User: How does this starting antibody Fv sit on its target, a DUF424 domain-containing protein from Nitrososphaeria?

Target: MNQNKIFALRKIKYQETTMINICDIELLDKEINKGDFIIQISKNYFLEEEIDEREAITMLKSSSVLNLVGNRIVKLALELRLAKENSIKVIDNIPFLMIFRFVGNY

Starting design: VH: QVQLQESGPGLVKPSQTLSLTCSFSGFSLSTDIVGVGWIRQPSGKGLEWLAYILGKNMILYNPSLKSRLTISKDTSKNQVSLKITSVTAADTAVYFCARTKLEFFAYWGQGTLVTVSS VL: DIQMTQSTSSLSASVGDRVTITCRASQRIYNMLAWYQQKPGKAVKLLIYYASNLHSGVPSRFSGSGSGTDYTLTISSLQQEDFATYFCQQGLSYPWTFGQGTKLEIK

The predicted pose of the binder on its target:
């Protein structure tokens, strides 16, 4: 059902690179605190399309640059073995994970 | 077969630290991408989620209790521990540990009663 | 925080009855909802996840439905072992929160 669209997706093309931003849907426009700083999980950076888990897995497997925010999407990336637990940074109970694939290392 | 069992002190005096242990079998926190959470239930009342751990980097606390809670794991013993500092009578409850399935709790222990009393 | 409300605290029913238990979220939860069964002295059992998916080993007389903020658990033909307390839980947003429960009693 479309009601299982629990992720926000934005694709960013820059030259020949596609950068994929995915966050858990409930985090959109949430402000979080990192020390004295406030960070916003902005719709402008994350919401072009709402997607379900199957679509999210497809994006995770097919993308060379990923910016992932939230418990659900980061857990999926771990289950797919795209990153290790020590690559995750947690801020204000929200996990953040960046995944890169570069020439010579990927 | 997934099994979990809580153990705790039974009785704790006010202002002390409550320590709980969840011992489990049928899965491993070192090899499986699954989490363990703690939920409590005061007598005749609803369930309250307390904390969740998946690995060292994914620890989450109920914000209303965050300053008093510490969750940790011992993967070699298949155990997860919860500490609650500065307890009061309001912390009297049955305490459950549970393994997650997605964002939900598929496998629960039977619970352990903790009474906070002078 | 997302509040989960079960407006009925107890229901009386007979074996063979069709029973419906309701749960309302204070905001849209995208079917991130589970139903649990609790009996005294026993481990809590997950019945339904993602609003309508039957957990492994749960009898097919249990079903879940709903969307947005309004969700239901249905038992199509009540059995003796189904007398218990039933809770809903939202899994969308921290803190994860539960309804207050609906106790299903023998009429």
């Amino acid at each position: 059902m479309n009601q299982n669209k629990i992720f926000a997706l934005r694709k960013i093309k820059y030259q020949e690179t596609t950068m994929i931003n995915i966050c858990d849907i409930e985090l959109l426009d949430k402000e979080i605190n990192k020390g004295d700083f406030i960070i916003q999980i902005s719709k402008n950076y994350f919401l072009e399309e709402e997607i379900d888990e199957r679509e999210a897995i497809t994006m995770l497997k097919s993308s060379s640059v990923l910016n992932l925010v939230g418990n659900r999407i980061v857990k999926l990336a771990l289950e797919l073995r795209l990153a290790k637990e020590n690559s995750i940074k947690v801020i204000d109970n929200i996990p953040f994970l960046m995944i890169f694939r570069f020439v010579g290392n990927y | 077969q997934v099994q979990l069992q809580e153990s705790g002190p039974g009785l704790v005096k006010p202002s002390q630290t409550l320590s709980l242990t969840c011992s489990f079998s049928g899965f491993s926190l070192s090899t499986d991408i699954v989490g363990v959470g703690w939920i409590r239930q005061p007598s005749g009342k609803g369930l309250e989620w307390l904390a969740y751990i998946l690995g060292k980097n994914m620890i989450l606390y109920n914000p209303s209790l965050k300053s008093r809670l510490t969750i940790s794991k011992d993967t070699s013993k298949n155990q997860v521990s919860l500490k609650i500092t500065s307890v009061t009578a309001a912390d009297t409850a049955v305490y459950f540990c549970a393994r997650t399935k997605l964002e939900f709790f598929a496998y629960w222990g039977q619970g352990t009663l903790v009474t906070v009393s002078s | 925080d997302i509040q989960m409300t079960q407006s009925t605290s107890s229901l009386s029913a007979s074996v063979g009855d069709r029973v419906t238990i309701t749960c309302r979220a204070s905001q849209r939860i995208y079917n991130m909802l589970a139903w649990y069964q609790q009996k005294p002295g026993k481990a809590v059992k997950l019945l339904i996840y993602y609003a309508s998916n039957l957990h492994s080993g749960v009898p097919s007389r249990f079903s879940g439905s709903g969307s947005g903020t309004d969700y239901t658990l249905t038992i199509s033909s009540l059995q003796q072992e189904d007398f218990a307390t039933y809770f809903c839980q939202q899994g969308l947003s921290y803190p994860w929160t539960f309804g207050q429960g609906t106790k299903l009693e023998i009429k």

Expert: Binder residues carry H: or L: for heavy or light chain, target residues have no prefix, and numbering is sequential along each chain. CDR-H2 lies across Asn71, Glu85, Ile88 and Asn93, while H:Ile33 meets Glu79. The light chain covers Ile6, Ile25, Glu26, Asn71 and Arg72. All structures and binding outcomes here are computed, not measured.

User: What does H:L54K/L:Y30L/L:Y50E/L:Y94F do?

Expert: H:Leu54 grazes Lys75, Leu78 and Glu85, L:Tyr30 rests on Ile25, L:Tyr50 brushes Glu53, and L:Tyr94 hydrogen-bonds to Asn71. The mutant is predicted to bind far worse. It has no reliable placement, and no single substitution can be blamed.

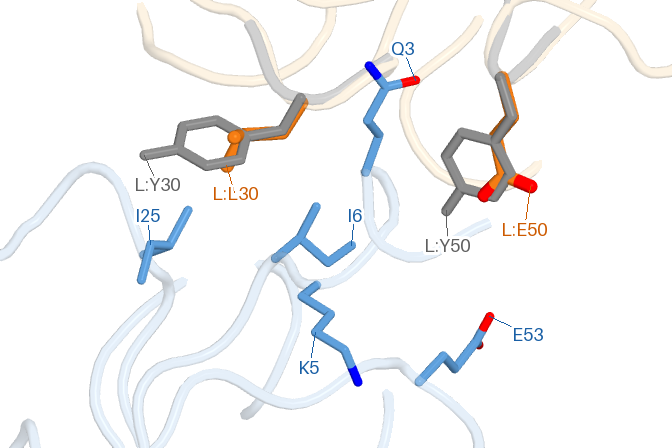
L:Y30L/L:Y50E on the parent's pose near Ile6, Ile25 and Glu53, with old side chains gray, new ones orange and target residues blue. The close-ups each come from a single predicted structure, whose polar contacts are dashed; a bond that most other predictions lack is treated as absent in the text.

User: And L:G91D?

Expert: L:Gly91, in CDR-L3, just reaches Arg72. Predicted binding is far worse, with no dependable pose. The loop may lack room for a charged side chain.

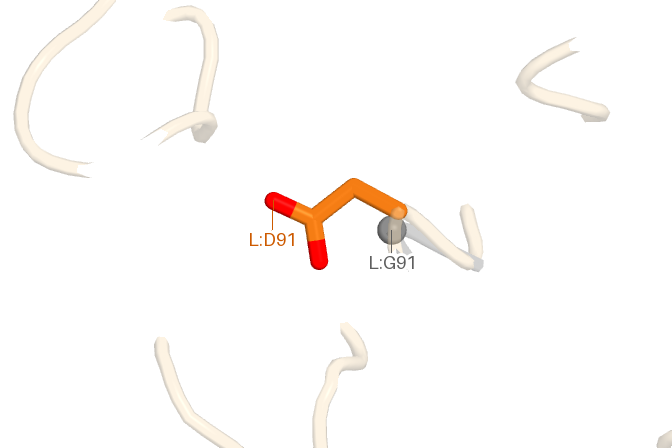
L:G91D on the parent's pose, with no target residue close enough to draw.

User: What about H:Y52N/H:L60F/L:L92G/L:Y94R?

Expert: H:Tyr52 grazes Asn71, H:Leu60 meets Asn93, L:Leu92 contacts Glu26 and Arg72, and L:Tyr94 bonds to Asn71. This mutant is predicted to bind far worse. Its placement is uncertain, perhaps because several contact points change together.

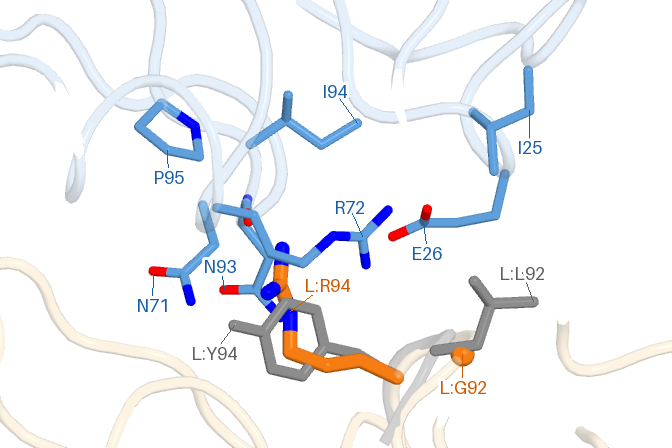
L:L92G/L:Y94R on the parent's pose near Glu26, Asn71 and Arg72.

User: How does L:Y30H/L:N31S/L:S93K/L:Y94G fare?

Expert: The tyrosines contact Ile25 and Asn71, while L:Asn31 skims Asn4 and L:Ser93 skims Glu26. Binding is predicted to be far worse, so the starting design remains the parent. No trustworthy pose emerges to explain why.

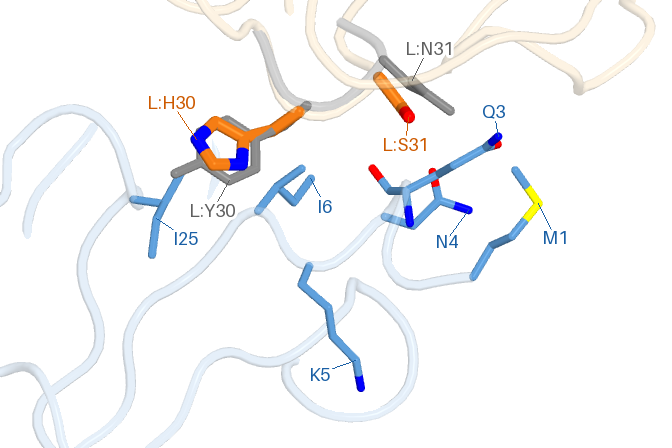
L:Y30H/L:N31S near Asn4, Ile6 and Ile25.

User: What happens with H:L54Y?

Expert: H:Leu54, in CDR-H2, hardly reaches Lys75, Leu78 and Glu85. The mutant is predicted to bind far better and becomes the parent. Tyrosine hydrogen-bonds to Asn71 and lies against Lys75. H:Tyr52 gains a bond to Lys75 and H:Ile33 reaches Leu78, though H:Asn57 loses some contact with Glu85. The larger, polar-tipped ring probably fills space against this helix that leucine leaves open.

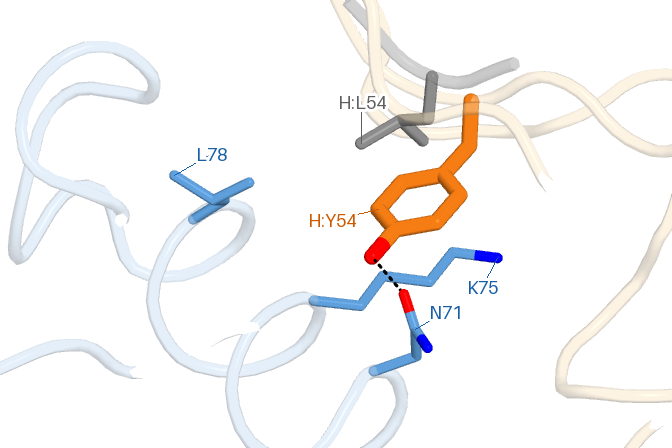
H:L54Y beside Asn71, Lys75 and Leu78.

User: And H:I33L?

Expert: H:Ile33, in CDR-H1, now rests on Lys75, Leu78 and Glu79. With leucine, the design is predicted to bind worse. The side chain keeps Leu78 and Glu79 but loses Lys75, and H:Tyr54 no longer presses against Asn71. Isoleucine's branching may fit this surface more closely.

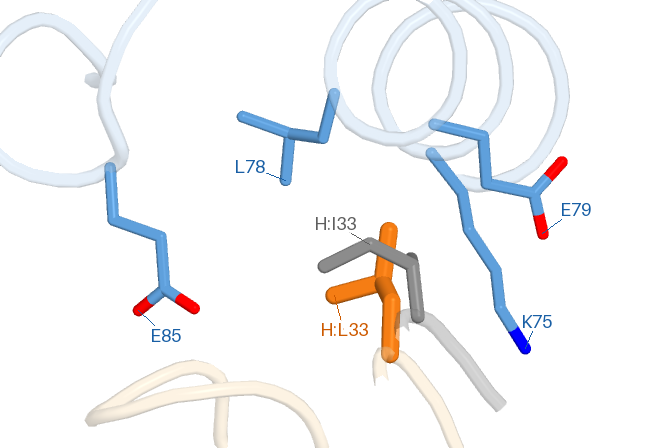
H:I33L beside Lys75, Leu78 and Glu79.

User: What does L:L92Y do?

Expert: L:Leu92 leans on Glu26, and its backbone hydrogen-bonds to Arg72. The prediction is far worse binding, without a credible pose. The ring may be too bulky for this part of CDR-L3.

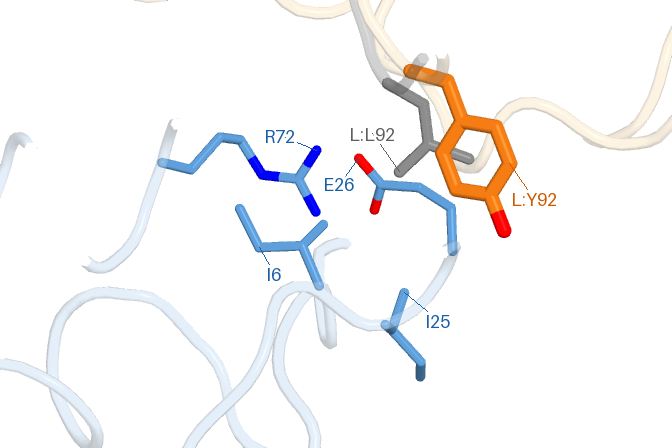
L:L92Y near Ile25, Glu26 and Arg72.

User: How about L:Y50Q?

Expert: L:Tyr50, in CDR-L2, only brushes Glu53. This mutant is predicted to bind better and is carried forward. Glutamine makes no lasting target contact, but L:Asn31 gains a hydrogen bond to Asn4, so the benefit may be indirect.

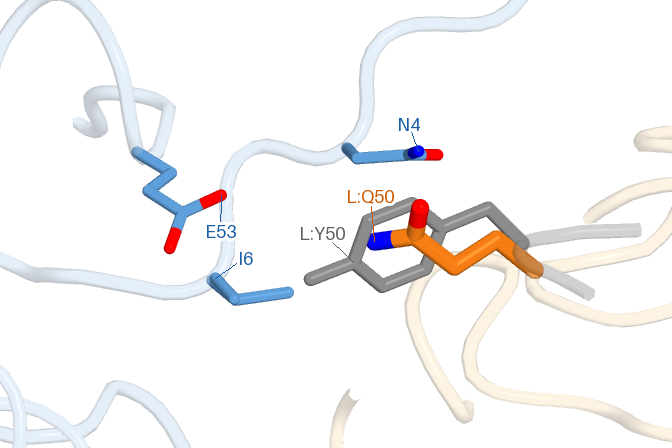
L:Y50Q near Asn4, Ile6 and Glu53.

User: What comes of H:G55N/H:N57Y/L:Q50Y/L:S93Y?

Expert: H:Gly55 grazes Glu85, the H:Asn57 backbone bonds to it, L:Gln50 has no steady partner, and L:Ser93 skims Glu26. The combination is predicted to bind worse. Both new heavy-chain residues meet Glu85, with H:Tyr57 also reaching Asn86 and Ile88. L:Tyr50 bonds to Glu53, and L:Tyr93 rests on Glu26. However, H:Tyr54 loses Asn71 and H:Ile33 loses Glu79, which may outweigh those gains.

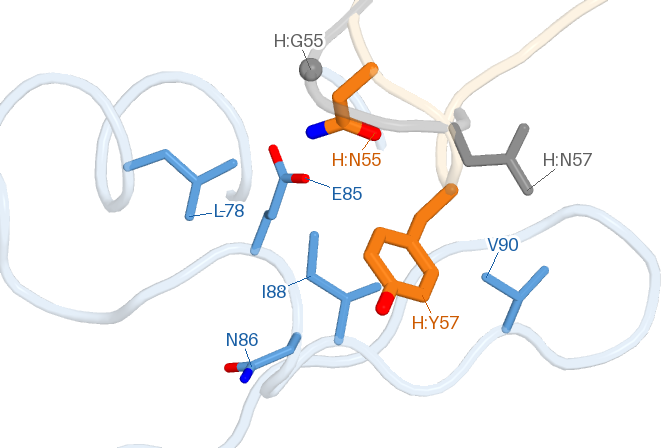
H:G55N/H:N57Y near Glu85, Asn86 and Ile88, with the parent laid onto the mutant's pose.

User: And H:I33L/H:L102E/L:R28K/L:Y94V?

Expert: H:Ile33 contacts Lys75, Leu78 and Glu79, H:Leu102 grazes Glu53, L:Arg28 forms a salt bridge with Glu50, and L:Tyr94 rests on Asn71. Predicted binding is better, making this the parent. H:Leu33 keeps Leu78 and Glu79, H:Glu102 and L:Lys28 have no steady partners, and L:Val94 skims Lys30, Asn71 and Asn93. H:Tyr54 trades Asn71 for contact with Leu78 and a hydrogen bond to Glu79. That shift may help, but no substitution can be credited individually, and H:I33L alone is unfavorable.

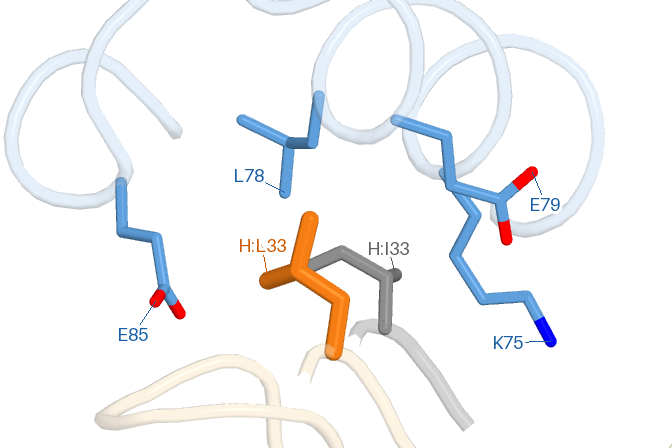
H:I33L near Lys75, Leu78, Glu79 and Glu85.

User: What about H:M58Y?

Expert: H:Met58 nestles against Asn71, Lys75 and Pro95. The mutant is predicted to bind far worse. Tyrosine keeps Lys75 and Pro95 and bonds to Asn71, but H:Leu33 loses Leu78, H:Leu60 loses Asn71, and H:Lys56 stops leaning on Glu85. A rigid ring probably unsettles a fit that flexible methionine allows.

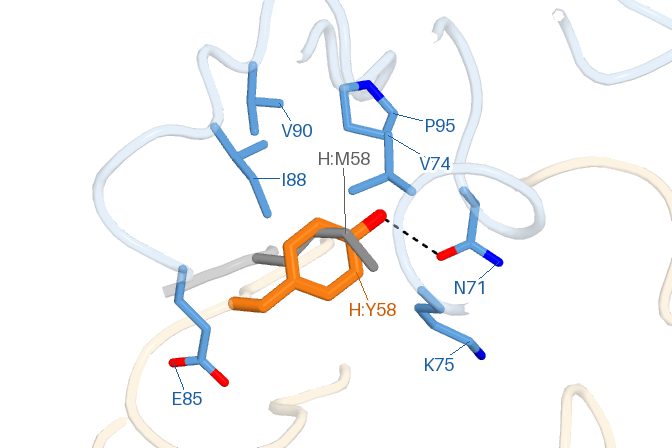
H:M58Y among Asn71, Lys75 and Pro95.

User: How does L:S93R fare?

Expert: L:Ser93 now sits against Glu26. Arginine here is predicted to make binding worse. It keeps that contact and bonds to the Glu26 backbone, but forms no salt bridge, while L:Met32 loses Ile6. The lost hydrophobic contact may matter more than the added bond.

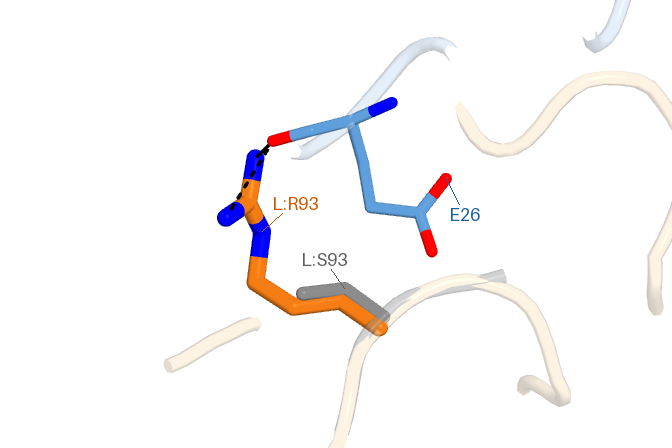
L:S93R beside Glu26.

User: What does L:Q50Y do alone?

Expert: L:Gln50 has no persistent target contact. The mutant is predicted to bind about as well as the parent, so glutamine stays. Tyrosine meets Met1 and Asn2, and the L:Tyr30 backbone bonds to Asn2. These terminal contacts seem to add little, and glutamine's earlier advantage apparently depends on context.

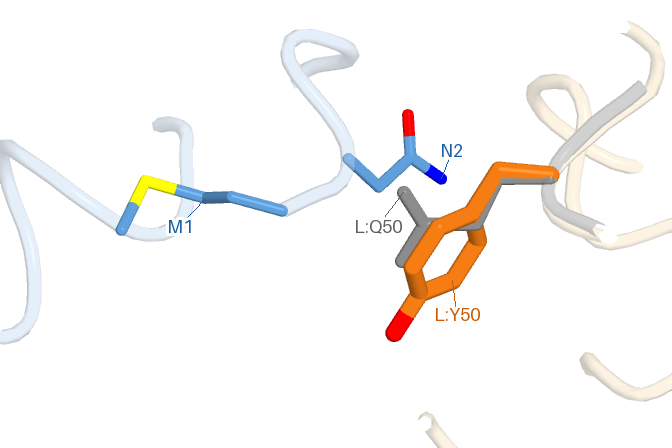
L:Q50Y beside Met1 and Asn2.

User: And H:L33V?

Expert: H:Leu33 spans Leu78 and Glu79. Worse binding is predicted. Valine keeps only Glu79, H:Tyr54 loses its bond to Glu79, and H:Leu60 loses Pro95. Valine is probably too short to reach Leu78.

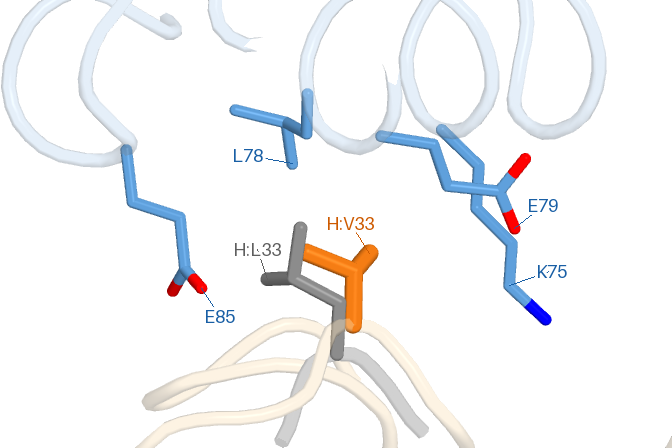
H:L33V near Leu78 and Glu79.

User: What happens with H:G55S?

Expert: H:Gly55 lightly brushes Glu85. The serine mutant is predicted to bind worse. Serine finds no steady partner, and despite some new contacts elsewhere, H:Lys56 loses its backbone bond to Glu85 and H:Leu33 loses Leu78. Glycine may permit a turn that positions CDR-H2.

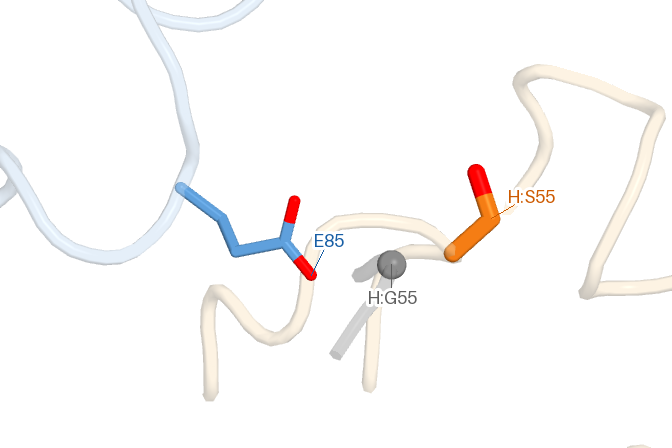
H:G55S beside Glu85.

User: Which design is best overall, and what does this target want?

Expert: The best carries H:I33L/H:L54Y/H:L102E/L:R28K/L:Y50Q/L:Y94V. It is predicted to bind far better than the start, with a confidently modelled interface.

Final design: VH: QVQLQESGPGLVKPSQTLSLTCSFSGFSLSTDLVGVGWIRQPSGKGLEWLAYIYGKNMILYNPSLKSRLTISKDTSKNQVSLKITSVTAADTAVYFCARTKEEFFAYWGQGTLVTVSS VL: DIQMTQSTSSLSASVGDRVTITCRASQKIYNMLAWYQQKPGKAVKLLIYQASNLHSGVPSRFSGSGSGTDYTLTISSLQQEDFATYFCQQGLSVPWTFGQGTKLEIK

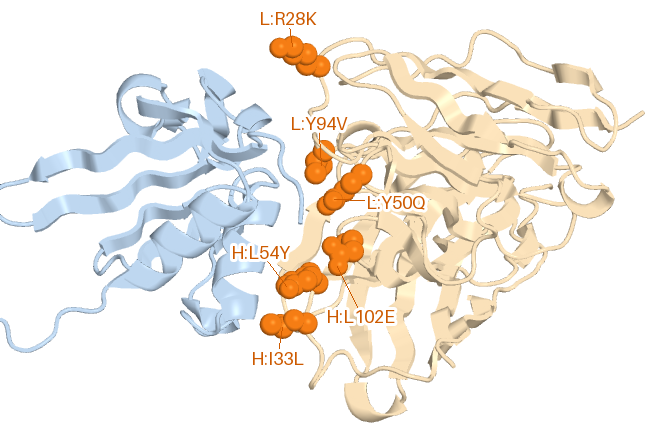
The final complex, with the target pale blue, the binder pale orange and side chains that differ from the start as orange spheres.

The predictions favor a heavy chain fitted closely to the helix bearing Lys75, Leu78 and Glu79. That means tyrosine at H:54, the clearest single gain, isoleucine or leucine at H:33, glycine at H:55 and flexible methionine at H:58. In the final model, H:Tyr52 hydrogen-bonds to Lys75, H:Glu103 forms a salt bridge with it, and H:Leu60 and H:Tyr61 hold Asn93, though none of these is tested alone.

On the light chain, they favor keeping L:Gly91 and L:Leu92, with small L:Ser93 against Glu26, while L:Tyr30 and L:Met32 cover hydrophobic Ile6. They disfavor tyrosine at H:58 or L:92, aspartate at L:91, arginine at L:93, valine at H:33 and serine at H:55. An added hydrogen bond does not ensure better predicted binding when neighboring residues lose their fit.